User: The surface this nanobody is modelled to cover is mostly helical, with a little loop, and mixes charged and hydrophobic side chains. It belongs to a DUF3717 domain-containing protein from an unclassified Caballeronia.

Target: MSVFTILDVERAINYWRELKPAGQDAALCREARVLADAYGQMIFSHADAIDTSSLSSEQIQALTSALDQRGPSG

Starting nanobody: QVQLQESGGGLVQAGSSLRLACAATGSISDFLYIGWYRQAPGKQRGMVAIINVGGTKYYADSVKGRFTISRDNAKNTVYLQMNSLKPEDTATYYCHARTFLGPYSPGNKNDYWGQGTQVTVSS

In silico complex, binder last:
């Protein structure tokens, strides 16, 4: 059972914001938006980590794609 | 550097409404979340309401149905509409924001707090 930390979620949000920067309308890309919902739930529940069973498949894909940077890449 | 300034507090009778505002420097669309915490004397500071970067809103159980958080990105301002106020709502209300993580710097934090605005609800 996979678990992501709140720092993992924050890092993933930053990854998507950097990869798909907001345009002139300041709208977040879809990946950053769905992860922001997971992040907000963690803040609300005072959770330091979230289980993948609590996440949508879209959230899991956005997280794993962002965090699949193995090694020193930030 | 982010700065947060609260306004709109005051002394009101139970059952009244107040609207707090939190004006931010920088774009509030860059915050992971922004919202309101409150602290009464002798109590721990507690979450009241937050709005995340995606627009989803969260409320403490004690204020659900009575308080509404909203944001106006054009004015860089977050509001807390407080209806049906009770004496138990008496506290200093703080605006709080968390920004996205940047490069680590010792002593720097991604959390920002305002100076607070007093809300006093009398019977």
């Amino acid at each position: 059972m996979s678990v992501f930390t709140i720092l993992d979620v924050e890092r993933a949000i930053n990854y998507w914001r950097e990869l798909k920067p907001a345009g002139q309308d300041a709208a977040l890309c879809r990946e950053a938006r769905v992860l922001a919902d997971a992040y907000g739930q963690m803040i609300f529940s005072h959770a330091d980590a979230i289980d993948t069973s609590s996440l949508s498949s879209e959230q899991i894909q956005a997280l794993t794609s962002a965090l699949d940077q193995r090694g020193p890449s930030g | 550097q982010v700065q947060l300034q609260e306004s709109g507090g005051g002394l009101v009778q139970a059952g009244s409404s107040l609207r707090l505002a939190c004006a931010a420097t920088g774009s509030i669309s860059d915050f992971l979340y922004i919202g309101w915490y409150r602290q009464a004397p002798g109590k721990q500071r507690g979450m009241v309401a937050i709005i995340n970067v995606g627009g989803t809103k969260y409320y403490a159980d004690s204020v659900k149905g009575r308080f509404t958080i909203s944001r106006d990105n054009a004015k860089n301002t977050v509001y807390l509409q407080m209806n049906s106020l009770k004496p138990e709502d008496t506290a200093t209300y703080y605006c709080h924001a968390r920004t996205f993580l940047g490069p680590y710097s010792p002593g720097n934090k991604n959390d920002y707090w305002g100076q607070g605005t007093q809300v006093t609800v009398s019977s």

Where does the design stand?

Reply: It has no reliable placement on the target. Every structure and outcome here is computed, and none comes from a binding measurement. Residues are numbered sequentially along each chain, without an antibody scheme. Each mutant is compared with the parent, the best design so far.

User: What does Y33F+Y58F do to the nanobody?

Reply: Predicted binding is essentially unchanged. These replacements remove a hydroxyl each from CDR1 and CDR2, but neither design docks convincingly, so there are no contacts to compare. The parent stays.

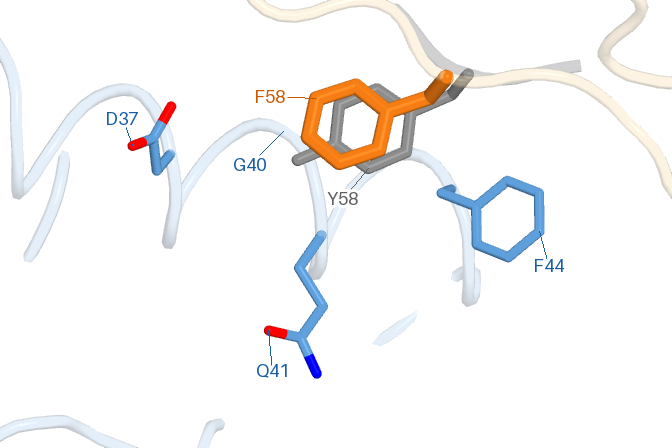
Y58F beside target D37, G40, Q41 and F44, with the old side chain gray, the new one orange and target residues blue. Each close-up shows one of several predicted models, with close polar atoms joined by dashes; the text goes by what most predictions agree on, which may be fewer bonds.

User: And L101I, in CDR3?

Reply: The model finds it about as likely to bind as the parent. Moving the branch of this hydrophobic side chain leaves the placement uncertain, and the leucine stays.

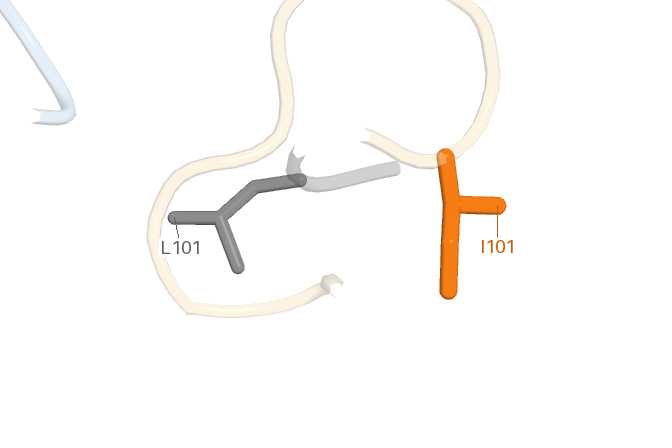
L101I, with the old binder laid onto the new pose and no target residue close enough to draw.

User: What about G54N, in CDR2?

Reply: Predicted binding is improved, and a defined pose appears. Glycine has no side chain to offer, whereas N54 lies against target R33 and hydrogen-bonds to both its backbone and target D37. An amide can donate and accept hydrogen bonds, which plausibly anchors the loop on this polar patch. This mutant becomes the parent.

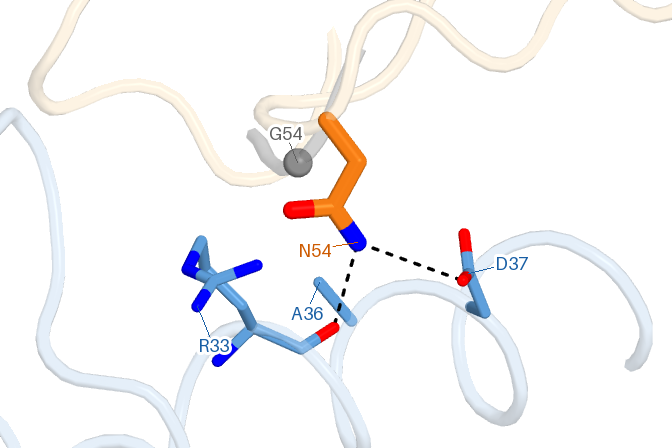
G54N with target R33, A36 and D37.

User: How does L32V+G102T fare?

Reply: It is less likely to bind, by the model, and is dropped. In the parent, L32 in CDR1 rests on target I13 and Y39, while G102 in CDR3 grazes target N14 and E18. The mutant has no dependable pose, and the two replacements cannot be separated from this result alone.

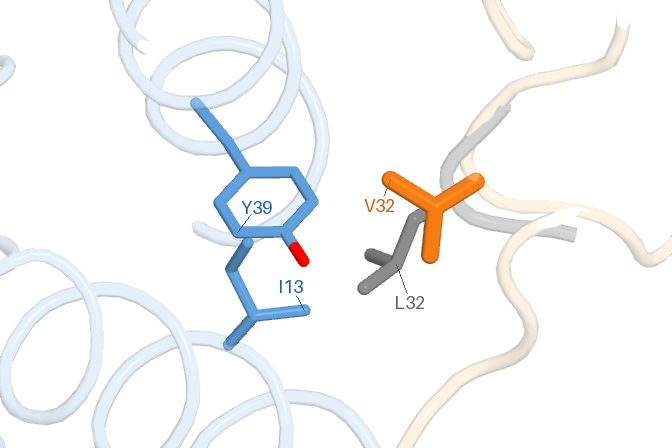
L32V with target I13 and Y39.

User: What happens with T56A, in CDR2?

Reply: There is no real change in predicted binding. T56 hydrogen-bonds to target D37, which alanine only brushes. The bond seems dispensable here, perhaps because binder N52 and N54 also engage that carboxylate. The parent keeps T56.

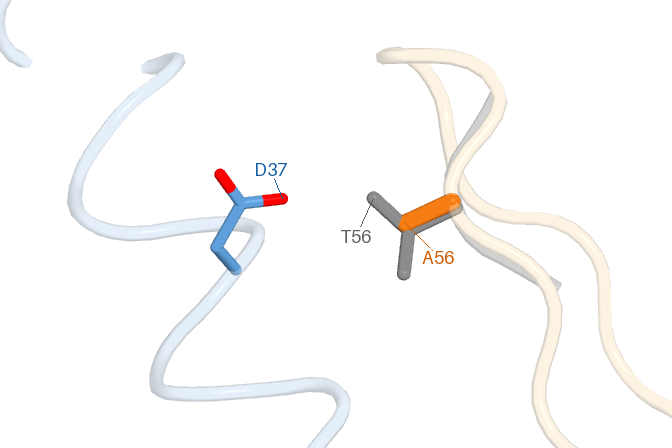
T56A with target D37.

User: What about Y33F+Y58F on this parent?

Reply: Predicted binding stays about level. Binder position 33 still leans on target Y39 and I43, and position 58 still covers target G40, Q41 and F44. The rings appear to matter more than the hydroxyls. Neither replacement is kept.

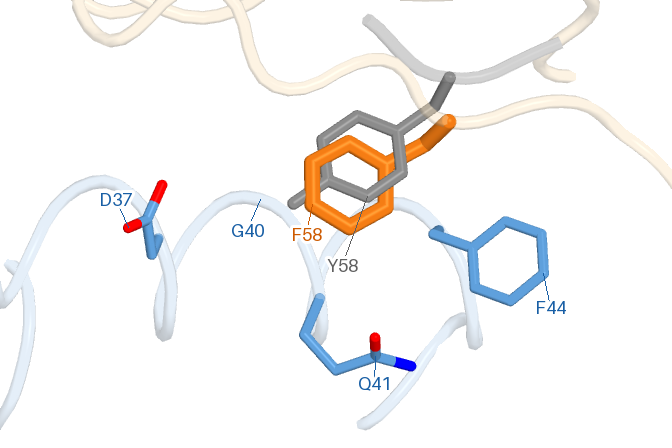
Y58F with target D37, G40, Q41 and F44.

User: And S29D+R98K?

Reply: By the model, the chance of binding hardly moves, so the parent stands. In CDR1, S29 skims target A27, while aspartate finds no lasting partner. In CDR3, lysine keeps the arginine's salt bridge to target E10 and its contact with target Y39, but loses the hydrogen bond to Y39. Positive charge may be the main requirement there.

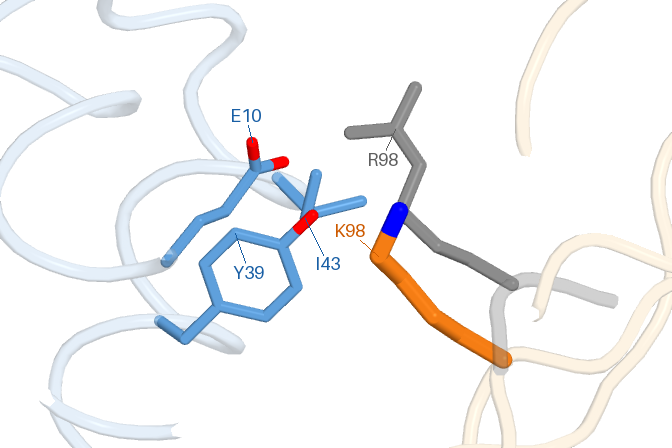
R98K with target E10, Y39 and I43.

User: What comes of D30Q+L101R?

Reply: Predicted binding is much the same. In CDR1, slight contact between D30 and target R17 gives way to slight contact between Q30 and target A26. L101 has no stable partner, and arginine just reaches target N14. Both positions look peripheral in this parent, which is retained.

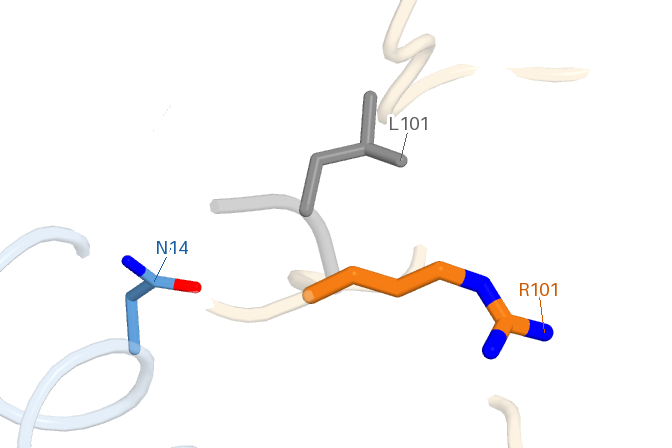
L101R with target N14.

User: How about V53W+Y104E?

Reply: This pair reduces predicted binding and is set aside. V53 in CDR2 sits against target L28, and Y104 in CDR3 both touches and hydrogen-bonds to target E10. The mutant has no trustworthy placement. Tryptophan may be too bulky, or glutamate may repel E10, and either could account for the result.

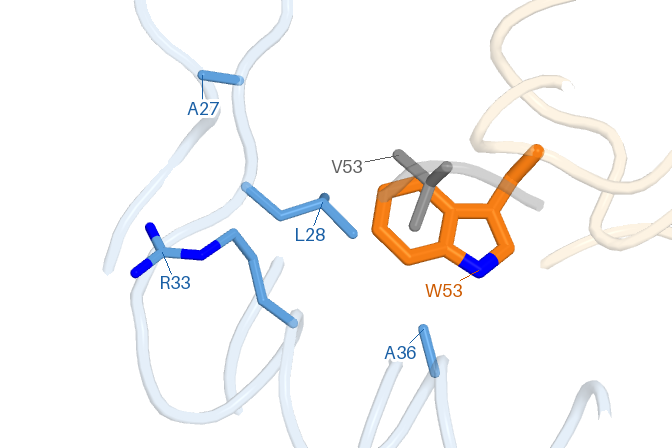
V53W with target A27, L28, R33 and A36.

User: What does Y58F+G102D give?

Reply: A mutant less likely to bind, by the model, so the parent remains. With the pose now uncertain, the ring at binder position 58 can no longer be placed on target G40, Q41 and F44. Y58F was tolerated earlier, so suspicion falls on G102D, which would put a negative charge near target E18.

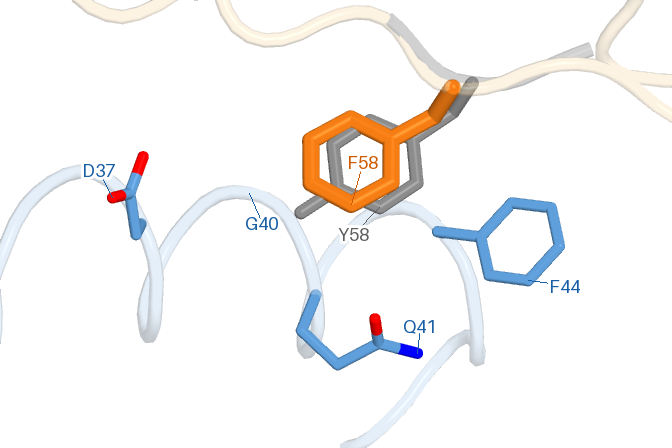
Y58F with target D37, G40, Q41 and F44.

User: And S29Y+Y58N?

Reply: Predicted binding is reduced, and neither replacement goes forward. No clear docking survives. Asparagine lacks the broad ring that covers target G40, Q41 and F44, a plausible cost, though tyrosine could also crowd the spot where S29 grazes target A27.

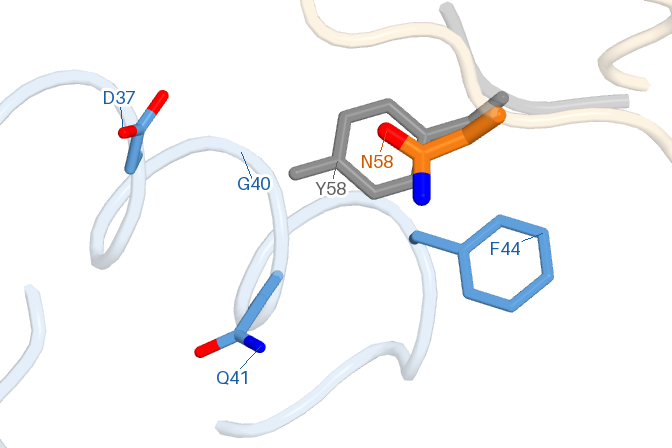
Y58N with target D37, G40, Q41 and F44.

User: What about G102T alone?

Reply: It leaves predicted binding about where it was, and the glycine stays. Threonine keeps a faint contact with target N14 and loses the one with E18. A small neutral side chain seems acceptable here, so the earlier setback with L32V+G102T probably involved L32V, alone or in combination.

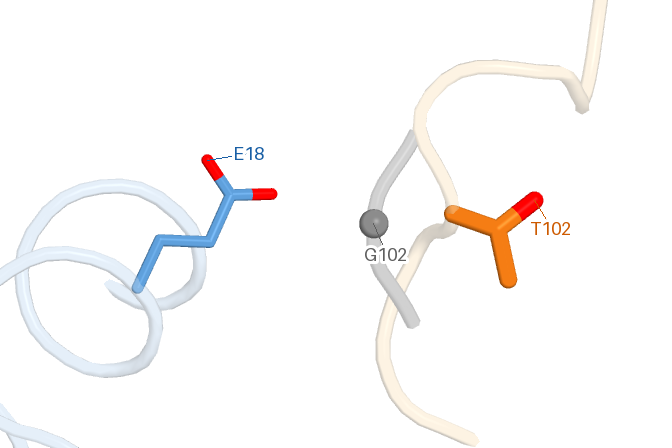
G102T with target E18.

User: How does N54G+Y58F compare?

Reply: The model rates it less likely to bind, and it is discarded. Returning to glycine removes the amide that bonds to target D37 and the backbone of R33, and the pose becomes uncertain again. Since F58 can preserve the contacts with target G40, Q41 and F44, losing N54 is the likelier cause.

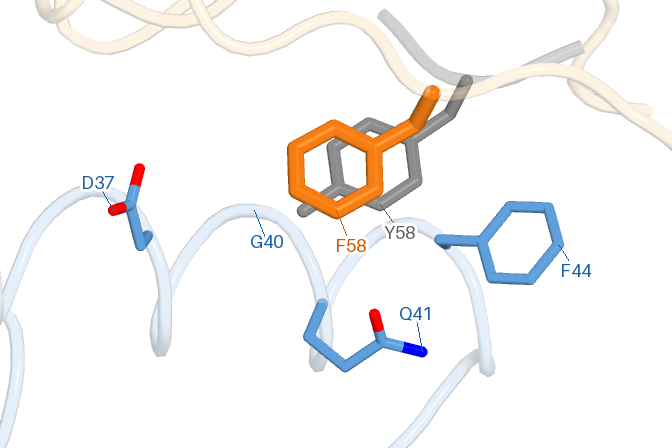
Y58F with target D37, G40, Q41 and F44.

User: What about N52V+V53I, both in CDR2?

Reply: Predicted binding is greatly improved, making this the new parent. N52 hydrogen-bonded to target D37 and the backbone of A36, whereas valine nestles against A36 and G40. I53 keeps the contact with target L28 and also reaches R17, and binder N54 gains contact with A36. Alanine and glycine leave a shallow nonpolar patch, so closer hydrophobic packing may outweigh the lost bonds. The credit belongs to the pair.

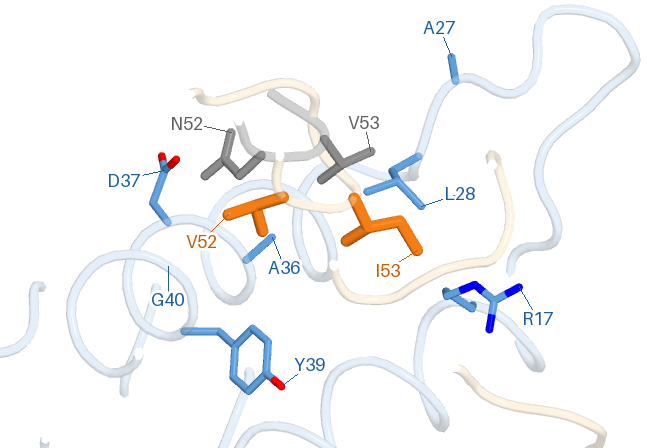
V53I and N52V with target R17, A27, L28, A36, D37, Y39 and G40.

User: And I53Y?

Reply: That mutant is far less likely to bind, by the model, and I53 stays. Tyrosine still touches target R17 and L28 and adds I13, but the parent's salt bridge between binder D30 and target R17 disappears. The ring may disturb that pairing, so reaching more of the target need not mean a better fit.

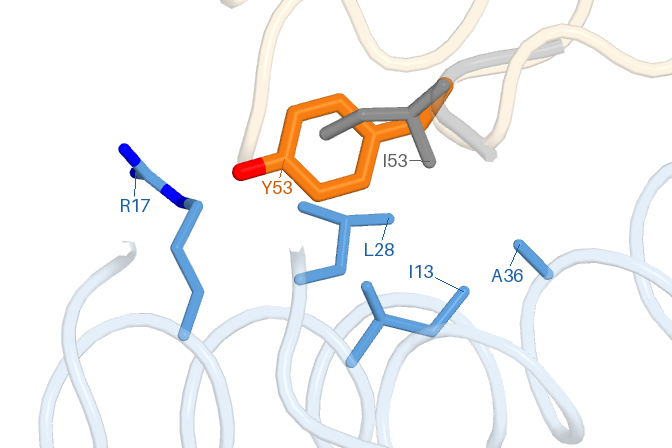
I53Y with target I13, R17, L28 and A36.

User: What happens with L32V+Y33F, in CDR1?

Reply: Predicted binding improves, and both replacements are carried forward. V32 keeps the leucine's contacts with target E10 and Y39 but gives up I13, while F33 stays on Y39 and I43. In CDR3, F100 now meets target E10 and N110 hydrogen-bonds to it. The smaller side chains may let CDR3 settle closer. L32V was part of a setback on an earlier parent, so its effect may depend on its neighbors.

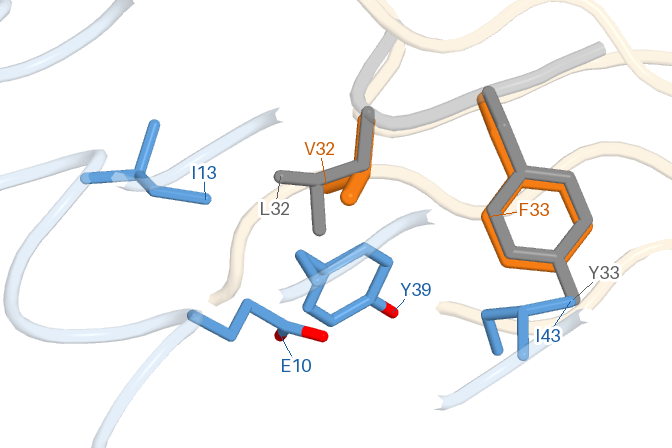
L32V and Y33F with target E10, I13, Y39 and I43.

User: How does V52T+T56G do?

Reply: Predicted binding is sharply reduced, so the parent holds. T52 trades the valine's contact with target A36 for contact and a hydrogen bond with D37, while G56 loses the threonine's bond to D37. The nanobody shifts: its V32 moves from target E10 to A36, I50 moves from I43 to G40, I53 picks up R33, and D30 loses its salt bridge to R17. A polar group at position 52 may pull the loop out of place, though glycine could also loosen it.

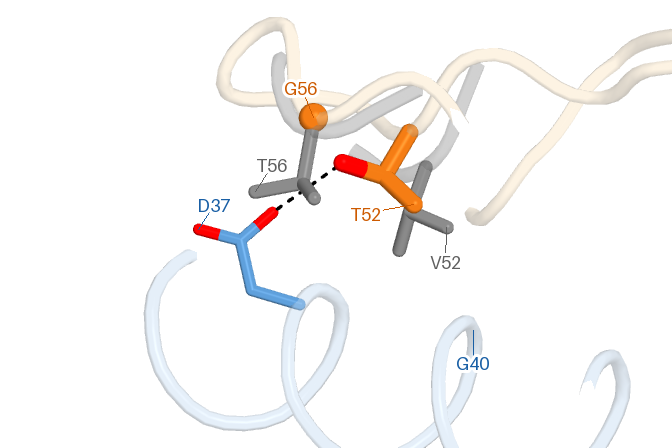
V52T and T56G with target D37 and G40, the old binder laid onto the new pose.

User: And I50D+T99V?

Reply: By the model, binding becomes much less likely, and the mutant is dropped. I50 in CDR2 rests on target I43, while T99 in CDR3 only brushes target E10. The mutant has no settled pose. Burying a carboxylate against isoleucine would be costly, making I50D the likelier cause, although T99V may contribute.

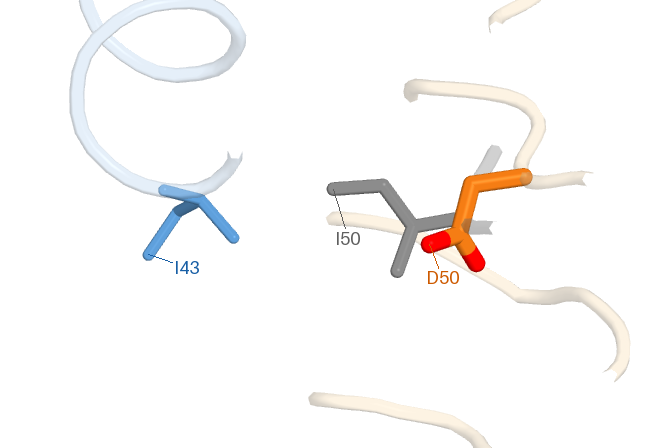
I50D with target I43.

User: Which design comes out best?

Reply: The one carrying L32V+Y33F+N52V+V53I+G54N. Its predicted binding is greatly improved over the start, and its interface is modelled with confidence.

Final nanobody: QVQLQESGGGLVQAGSSLRLACAATGSISDFVFIGWYRQAPGKQRGMVAIIVINGTKYYADSVKGRFTISRDNAKNTVYLQMNSLKPEDTATYYCHARTFLGPYSPGNKNDYWGQGTQVTVSS

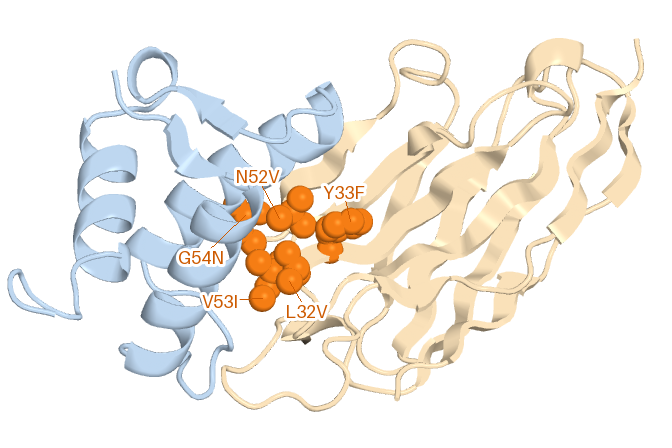
The whole final complex, with the target pale blue, the binder pale orange and side chains that differ from the start as orange spheres.

User: What does this target want from a binder?

Reply: The predictions favor hydrophobic packing bordered by matched polar groups. In CDR2, that means compact aliphatic side chains: V52 on target A36, I53 on L28 and R17, and I50 on I43. Beside them, the amide of N54 bonds to target D37 and the backbone of R33, with T56 in a supporting role. Aromatic rings suit binder position 33, against target Y39 and I43, and position 58, over G40, Q41 and F44. Framework M47 also meets F44.

Target E10 is served by a positive charge at binder position 98, a hydrogen bond from N110, and contact with V32 and F100, which also spans target I13, N14 and R17. Binder D30 supplies the negative partner for R17.

The predictions disfavor glycine at binder position 54 and large rings at 53. More tentatively, since these came in pairs, they argue against a polar residue at 52, losing the ring at 58, and acidic side chains at 50, 102 or 104.